Engineer: The target is an actin-1-like protein from Trichinella: MDPDSTRPVVIDNGSGVLKAGFAGDDAPISVFPSIIGRPRYQGVLIGMAEKSSYVGDEAQNMRGLLTLKYPIEHGIVTNWDDMELLWHHTFYNEMRVAPPFVCD

The starting nanobody, numbered sequentially along its chain, is: QVKLQESGGGLVQPGESLTLSCAVSVRVDSLNFAGWYRQAPGKQREMVASIFRSGETIYLDSVKGRFTVSRDNTKNTVKLQMNSLKPEDTAIYYCNAMQREGGIAVAYWGQGTQVTVSS

Analyst: Every structure and outcome here is a computer's prediction, not a measurement of binding.

Engineer: What does E56K+G103T, in the binder's CDR2 and CDR3, do?

Analyst: It gives a predicted gain and becomes the template. Binder G103 only grazes target D12, whereas T103 makes a backbone hydrogen bond to target N13. Binder E56 has no lasting contact, and K56 just brushes target L85. A positive charge may suit this acidic target, but neither swap is isolated.

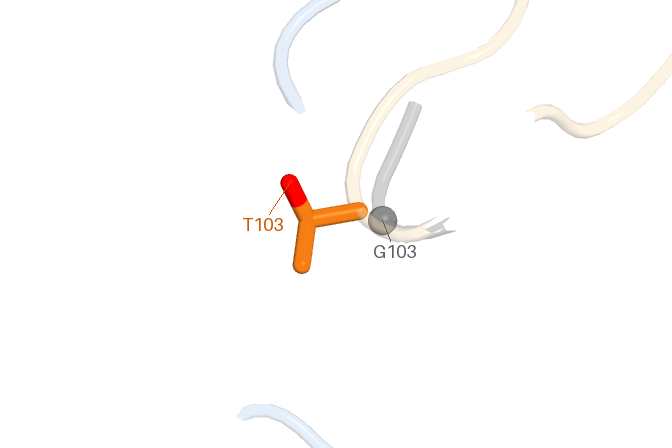
G103T, with no target residue near enough to draw; close-ups show old side chains in gray, new ones in orange and target residues in blue. Only one of the repeated predictions is pictured each time, with dashes for its possible hydrogen bonds; the description keeps to bonds found in a majority of the models.

Engineer: And F52K+A107L, in CDR2 and CDR3?

Analyst: That mutant underperforms in silico, with no reliable pose. In the template, F52 rests against target E84, L85 and H88, while A107 pairs its backbone with target V9 and touches F91. Losing a ring or adding bulk could disturb that arrangement.

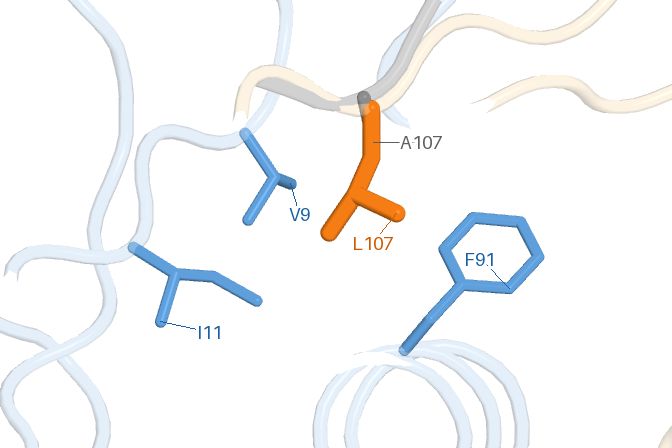
A107L beside target V9, I11 and F91.

Engineer: What about F33Y+S50Y+T103G, one swap in each CDR?

Analyst: The predicted loss is large, and the binder cannot be placed confidently. Template F33 lies against target W87 and H88, and the small S50 hydrogen bonds to H88. Two tyrosines might crowd that helix face, while glycine may loosen the backbone that bonds to target N13.

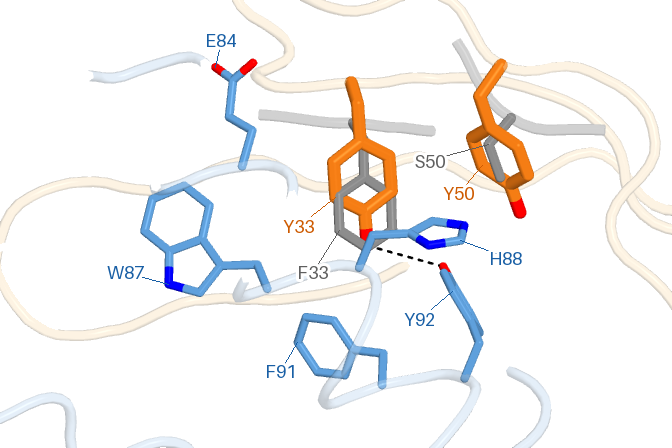
F33Y+S50Y near target E84, W87, H88, F91 and Y92.

Engineer: How does S50A+S54D in CDR2 fare with N96D in CDR3?

Analyst: The calculation disfavors it and finds no dependable pose. A50 lacks the hydroxyl that bonds to target H88. D54 puts an acid near target D81, and D96 puts charge where asparagine touches target F91 and bonds to Y92. Any of these could be costly.

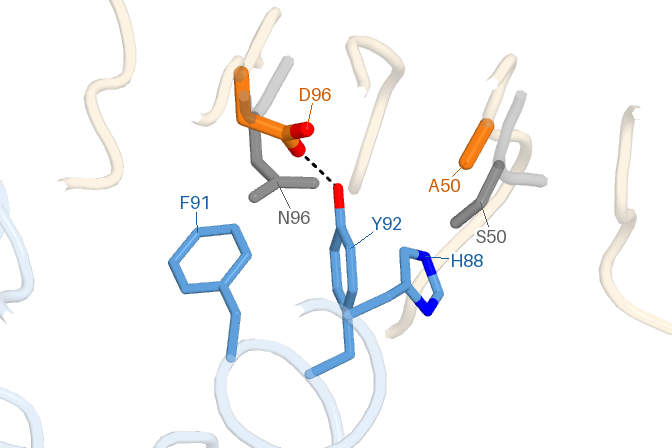
N96D+S50A near target H88, F91 and Y92.

Engineer: Take F33G+T57I+A105S, across the three CDRs.

Analyst: It comes out as a predicted loss, its placement uncertain. G33 removes the ring lying on target W87 and H88, and T57 has no steady partner to lose. A105 pairs its backbone with target I11 and leans on W87, where a polar serine may fit less well.

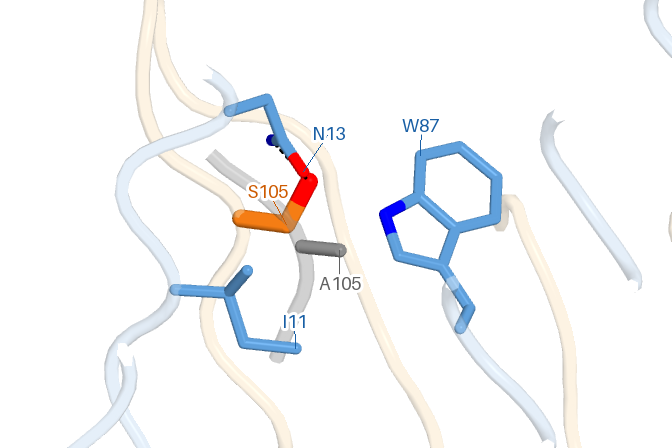
A105S beside target I11, N13 and W87.

Engineer: What happens with F52K+I58F in CDR2, plus Q99L in CDR3?

Analyst: This outperforms in silico and is the new template. The pose shifts, and K52 replaces phenylalanine's helix packing with salt bridges to target E84 and D104. Position 58 moves from target H88 to V102 and D104, while 99 stays out of contact. Binder Y37 gains a bond to target P99's backbone, though binder N32 loses E84. F52K also appeared in a losing mutant, so its effect seems to depend on accompanying swaps.

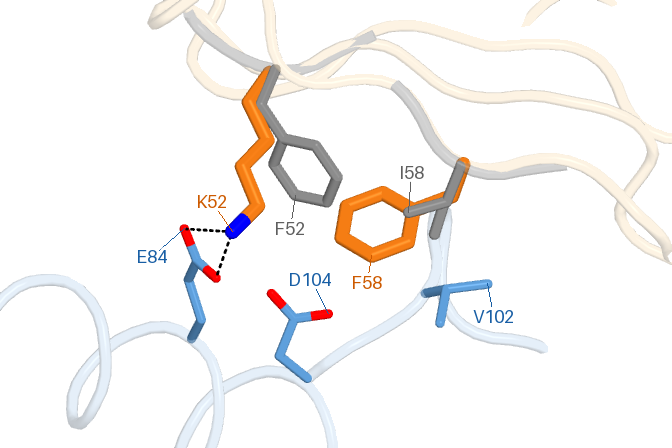
F52K+I58F with target E84, V102 and D104, the old binder laid onto the new pose.

Engineer: Where does F33L+A107D, in CDR1 and CDR3, land?

Analyst: Far below the template in silico, without a trustworthy pose. Template F33 now touches target E84, W87 and F101, and leucine changes that fit. D107 brings a charge next to target F91, plausibly an expensive place to shed water.

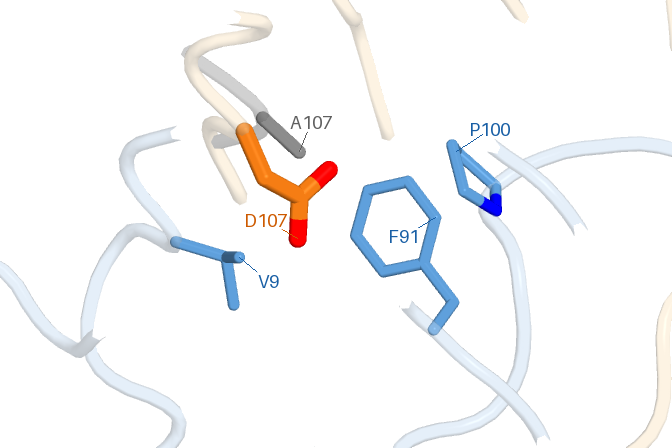
A107D near target V9, F91 and P100, laid onto the earlier design's pose.

Engineer: Consider F33G+K56R+A105S, again one per CDR.

Analyst: It is strongly disfavored by the calculation. G33 gives up the ring's packing and only skims target C103. R56 loses lysine's salt bridge to target D104, and both bridges from binder K52 disappear. S105 keeps the backbone pairing with target I11 but trades W87 packing for a bond to N13. The new polar contacts apparently don't compensate.

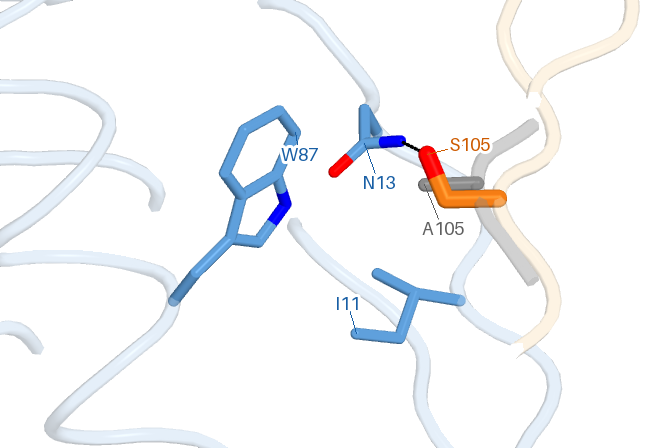
A105S with target I11, N13 and W87.

Engineer: How about F33Y in CDR1 with F58E in CDR2?

Analyst: A large predicted loss follows. Y33 keeps the ring's contacts, adding target P100 and a hydrogen bond to E84. But E58 abandons target V102 and D104, and binder K52 and K56 both lose their bridges to D104. Repulsion between the acids is a plausible cause.

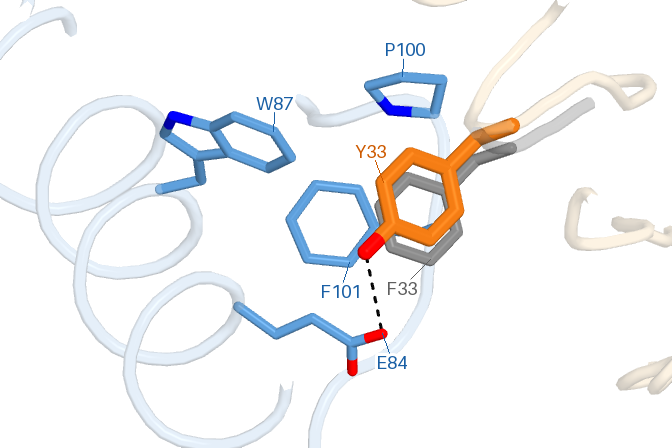
F33Y among target E84, W87, P100 and F101.

Engineer: What comes of I104P+Y108I, both in CDR3?

Analyst: The pair underperforms in silico. Position 104 switches its packing from target D12 to V10, and I108 touches target P8 as tyrosine does. Binder N96 loses its bond to target P100, and binder M98 leaves F101. Proline might strain the neighboring strand pairing, though the contacts don't establish that.

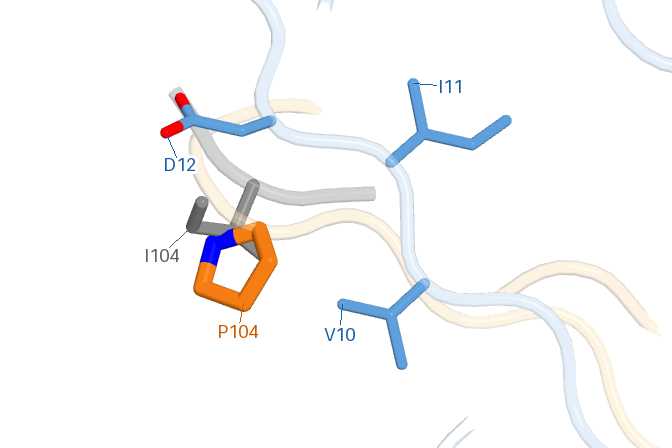
I104P beside target V10, I11 and D12.

Engineer: And K52H in CDR2 with R100Y+V106Y in CDR3?

Analyst: The calculation heavily disfavors them and settles on no clear pose. Mostly neutral histidine is a poor substitute for the lysine bridging target E84 and D104. Binder R100 bonds to target G75 and touches V77 and W87, while V106 rests on target V10; stiff rings may fit those sites poorly.

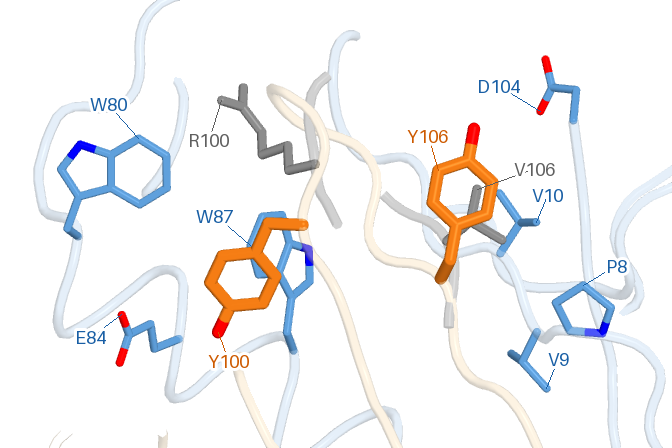
R100Y+V106Y with target P8, V9, V10, W80, E84, W87 and D104.

Engineer: What does M98W+A105I do in CDR3?

Analyst: It underperforms by a wide margin in silico, and its pose is unresolved. Flexible binder M98 nestles among target W87, F91, P100 and F101, and A105 also meets W87. Enlarging both probably overfills that space.

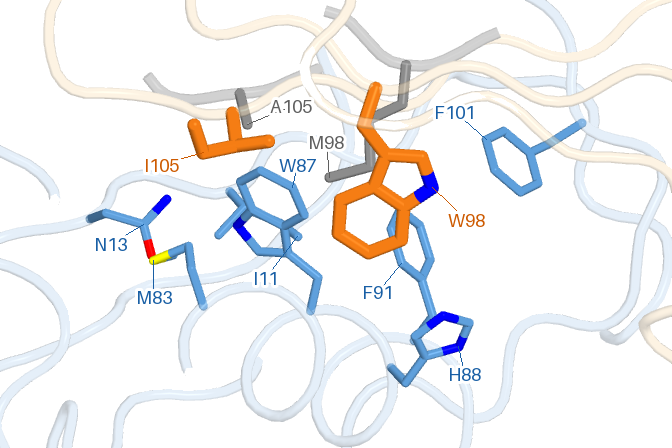
M98W+A105I near target I11, N13, M83, W87, H88, F91 and F101.

Engineer: How does F33G in CDR1 pair with R100M in CDR3?

Analyst: The calculation favors it, making it the template. M100 gives up arginine's bond to target G75, keeps V77 and W87, and adds N13 and W80; an uncharged chain seems suited to this largely hydrophobic patch. G33 sheds the ring's packing and just brushes target P100 and F101, while neighboring binder A34 gains a backbone bond to P100. Glycine may let that loop approach. Both earlier F33G mutants lost, but both also carried A105S.

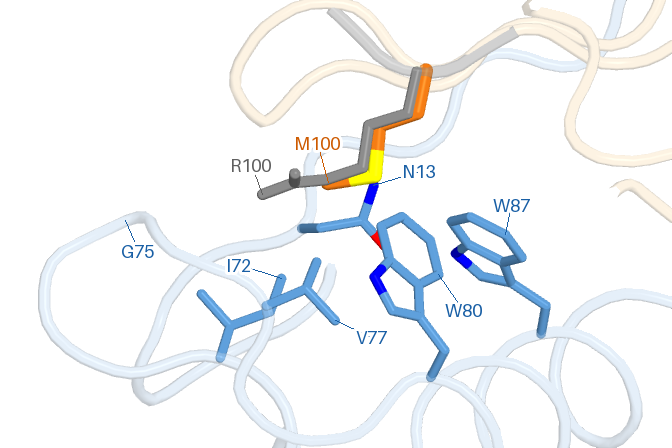
R100M among target N13, I72, G75, V77, W80 and W87.

Engineer: What about T57I in CDR2 with A107L in CDR3?

Analyst: The prediction is essentially unchanged, so the template stays. Neither residue at 57 holds a target contact. L107 preserves the backbone bond to target V9 and extends its packing from F91 to V9 and P100, while binder W109 loses a bond to target S5. Leucine appears tolerated here.

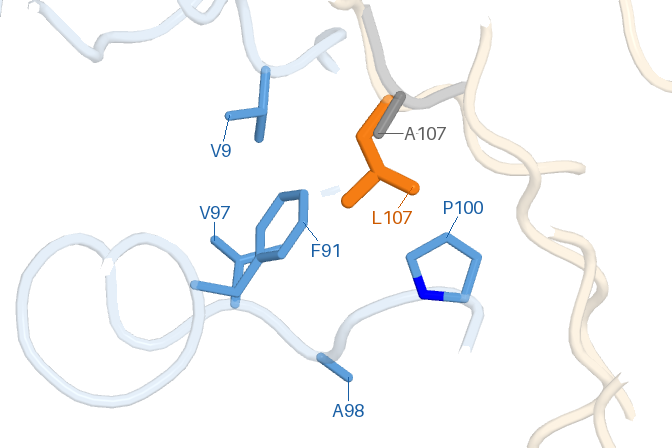
A107L with target V9, F91, V97, A98 and P100.

Engineer: And A105Y+A107L, both on the CDR3 strand?

Analyst: That brings a steep predicted loss. Both keep their backbone bonds, L107 packs as in the previous mutant, and Y105 adds packing on target I11. Yet binder A34 loses target P100, and binder M100 loses N13. Since leucine was just tolerated, tyrosine's bulk is the likelier cause.

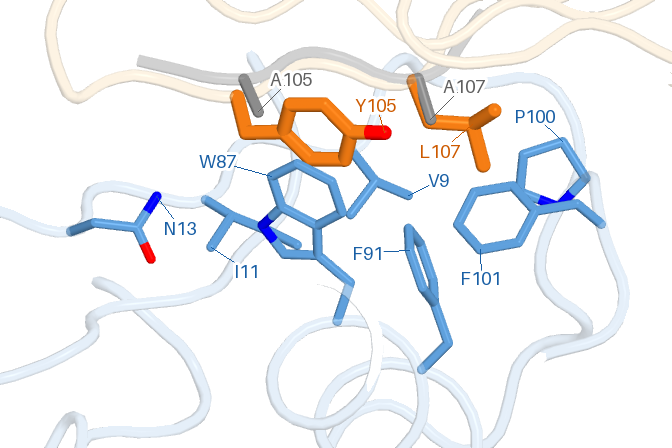
A105Y+A107L near target V9, I11, N13, W87, F91, P100 and F101.

Engineer: What does K52R+F58W change in CDR2?

Analyst: It roughly ties in silico, and the template is kept. R52 retains the bridge to target E84 but not D104, and W58 covers target V102 as phenylalanine does. Binder S50 picks up target F101 and V102, perhaps offsetting the missing bridge.

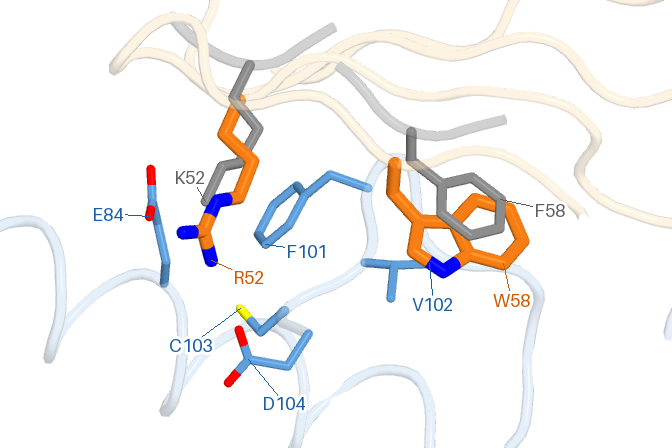
K52R+F58W with target E84, F101, V102, C103 and D104.

Engineer: How does K52Y in CDR2 fare with M98L+A105S in CDR3?

Analyst: It is disfavored by the calculation. The pose shifts, and Y52 exchanges both salt bridges for contacts with target E84, W87 and H88. L98 keeps target W87 and F91 but loses P100 and F101, and S105 again trades W87 for N13. Binder A34 and Y37 also release the target's C-terminal loop, which may explain the drop.

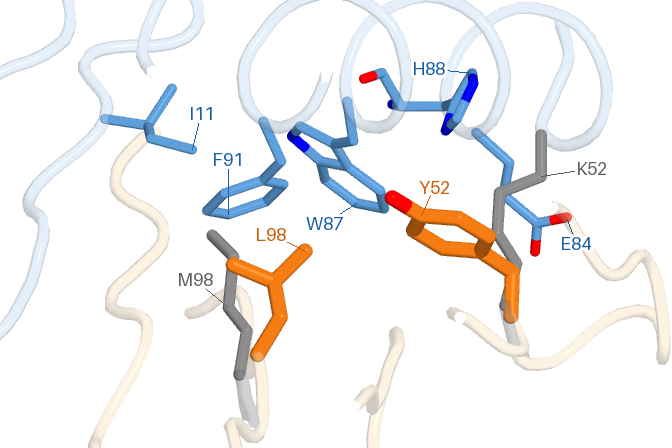
K52Y+M98L near target I11, E84, W87, H88 and F91, the old binder laid onto the new pose.

Engineer: Which design is best overall?

Analyst: The template carrying F33G+F52K+E56K+I58F+Q99L+R100M+G103T, which far outperforms the start in silico and has a confidently predicted interface: QVKLQESGGGLVQPGESLTLSCAVSVRVDSLNGAGWYRQAPGKQREMVASIKRSGKTFYLDSVKGRFTVSRDNTKNTVKLQMNSLKPEDTAIYYCNAMLMEGTIAVAYWGQGTQVTVSS

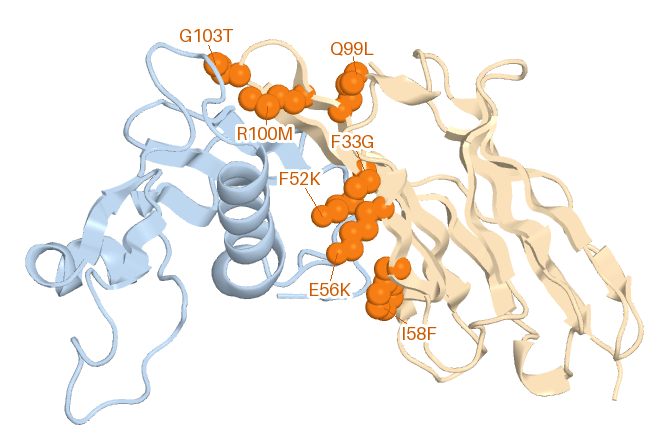
The final complex, with the target pale blue, the binder pale orange and side chains that differ from the start as orange spheres.

Engineer: So what does this target want from a binder?

Analyst: The predictions favor a CDR3 strand whose positions 103, 105 and 107 pair backbones with target N13, I11 and V9. They favor small, nonpolar alanine at 105, and alanine or leucine at 107. Flexible methionines at binder 98 and 100 suit the hydrophobic surface around target W80, W87 and F91.

They also favor holding the target's C-terminal loop, with binder A34 and Y37 bonding to its backbone and an aromatic at 58 covering target V102. Glycine at 33 works alongside M100. Positive side chains at binder 52 and 56 complement target E84 and D104, with lysine or arginine acceptable at 52.

Mutants with acids at binder 54, 58, 96 or 107, serine or bulk at 105, proline at 104, or rings at 98 or 100 are all disfavored. Because swaps always come in combination, these preferences remain inferences.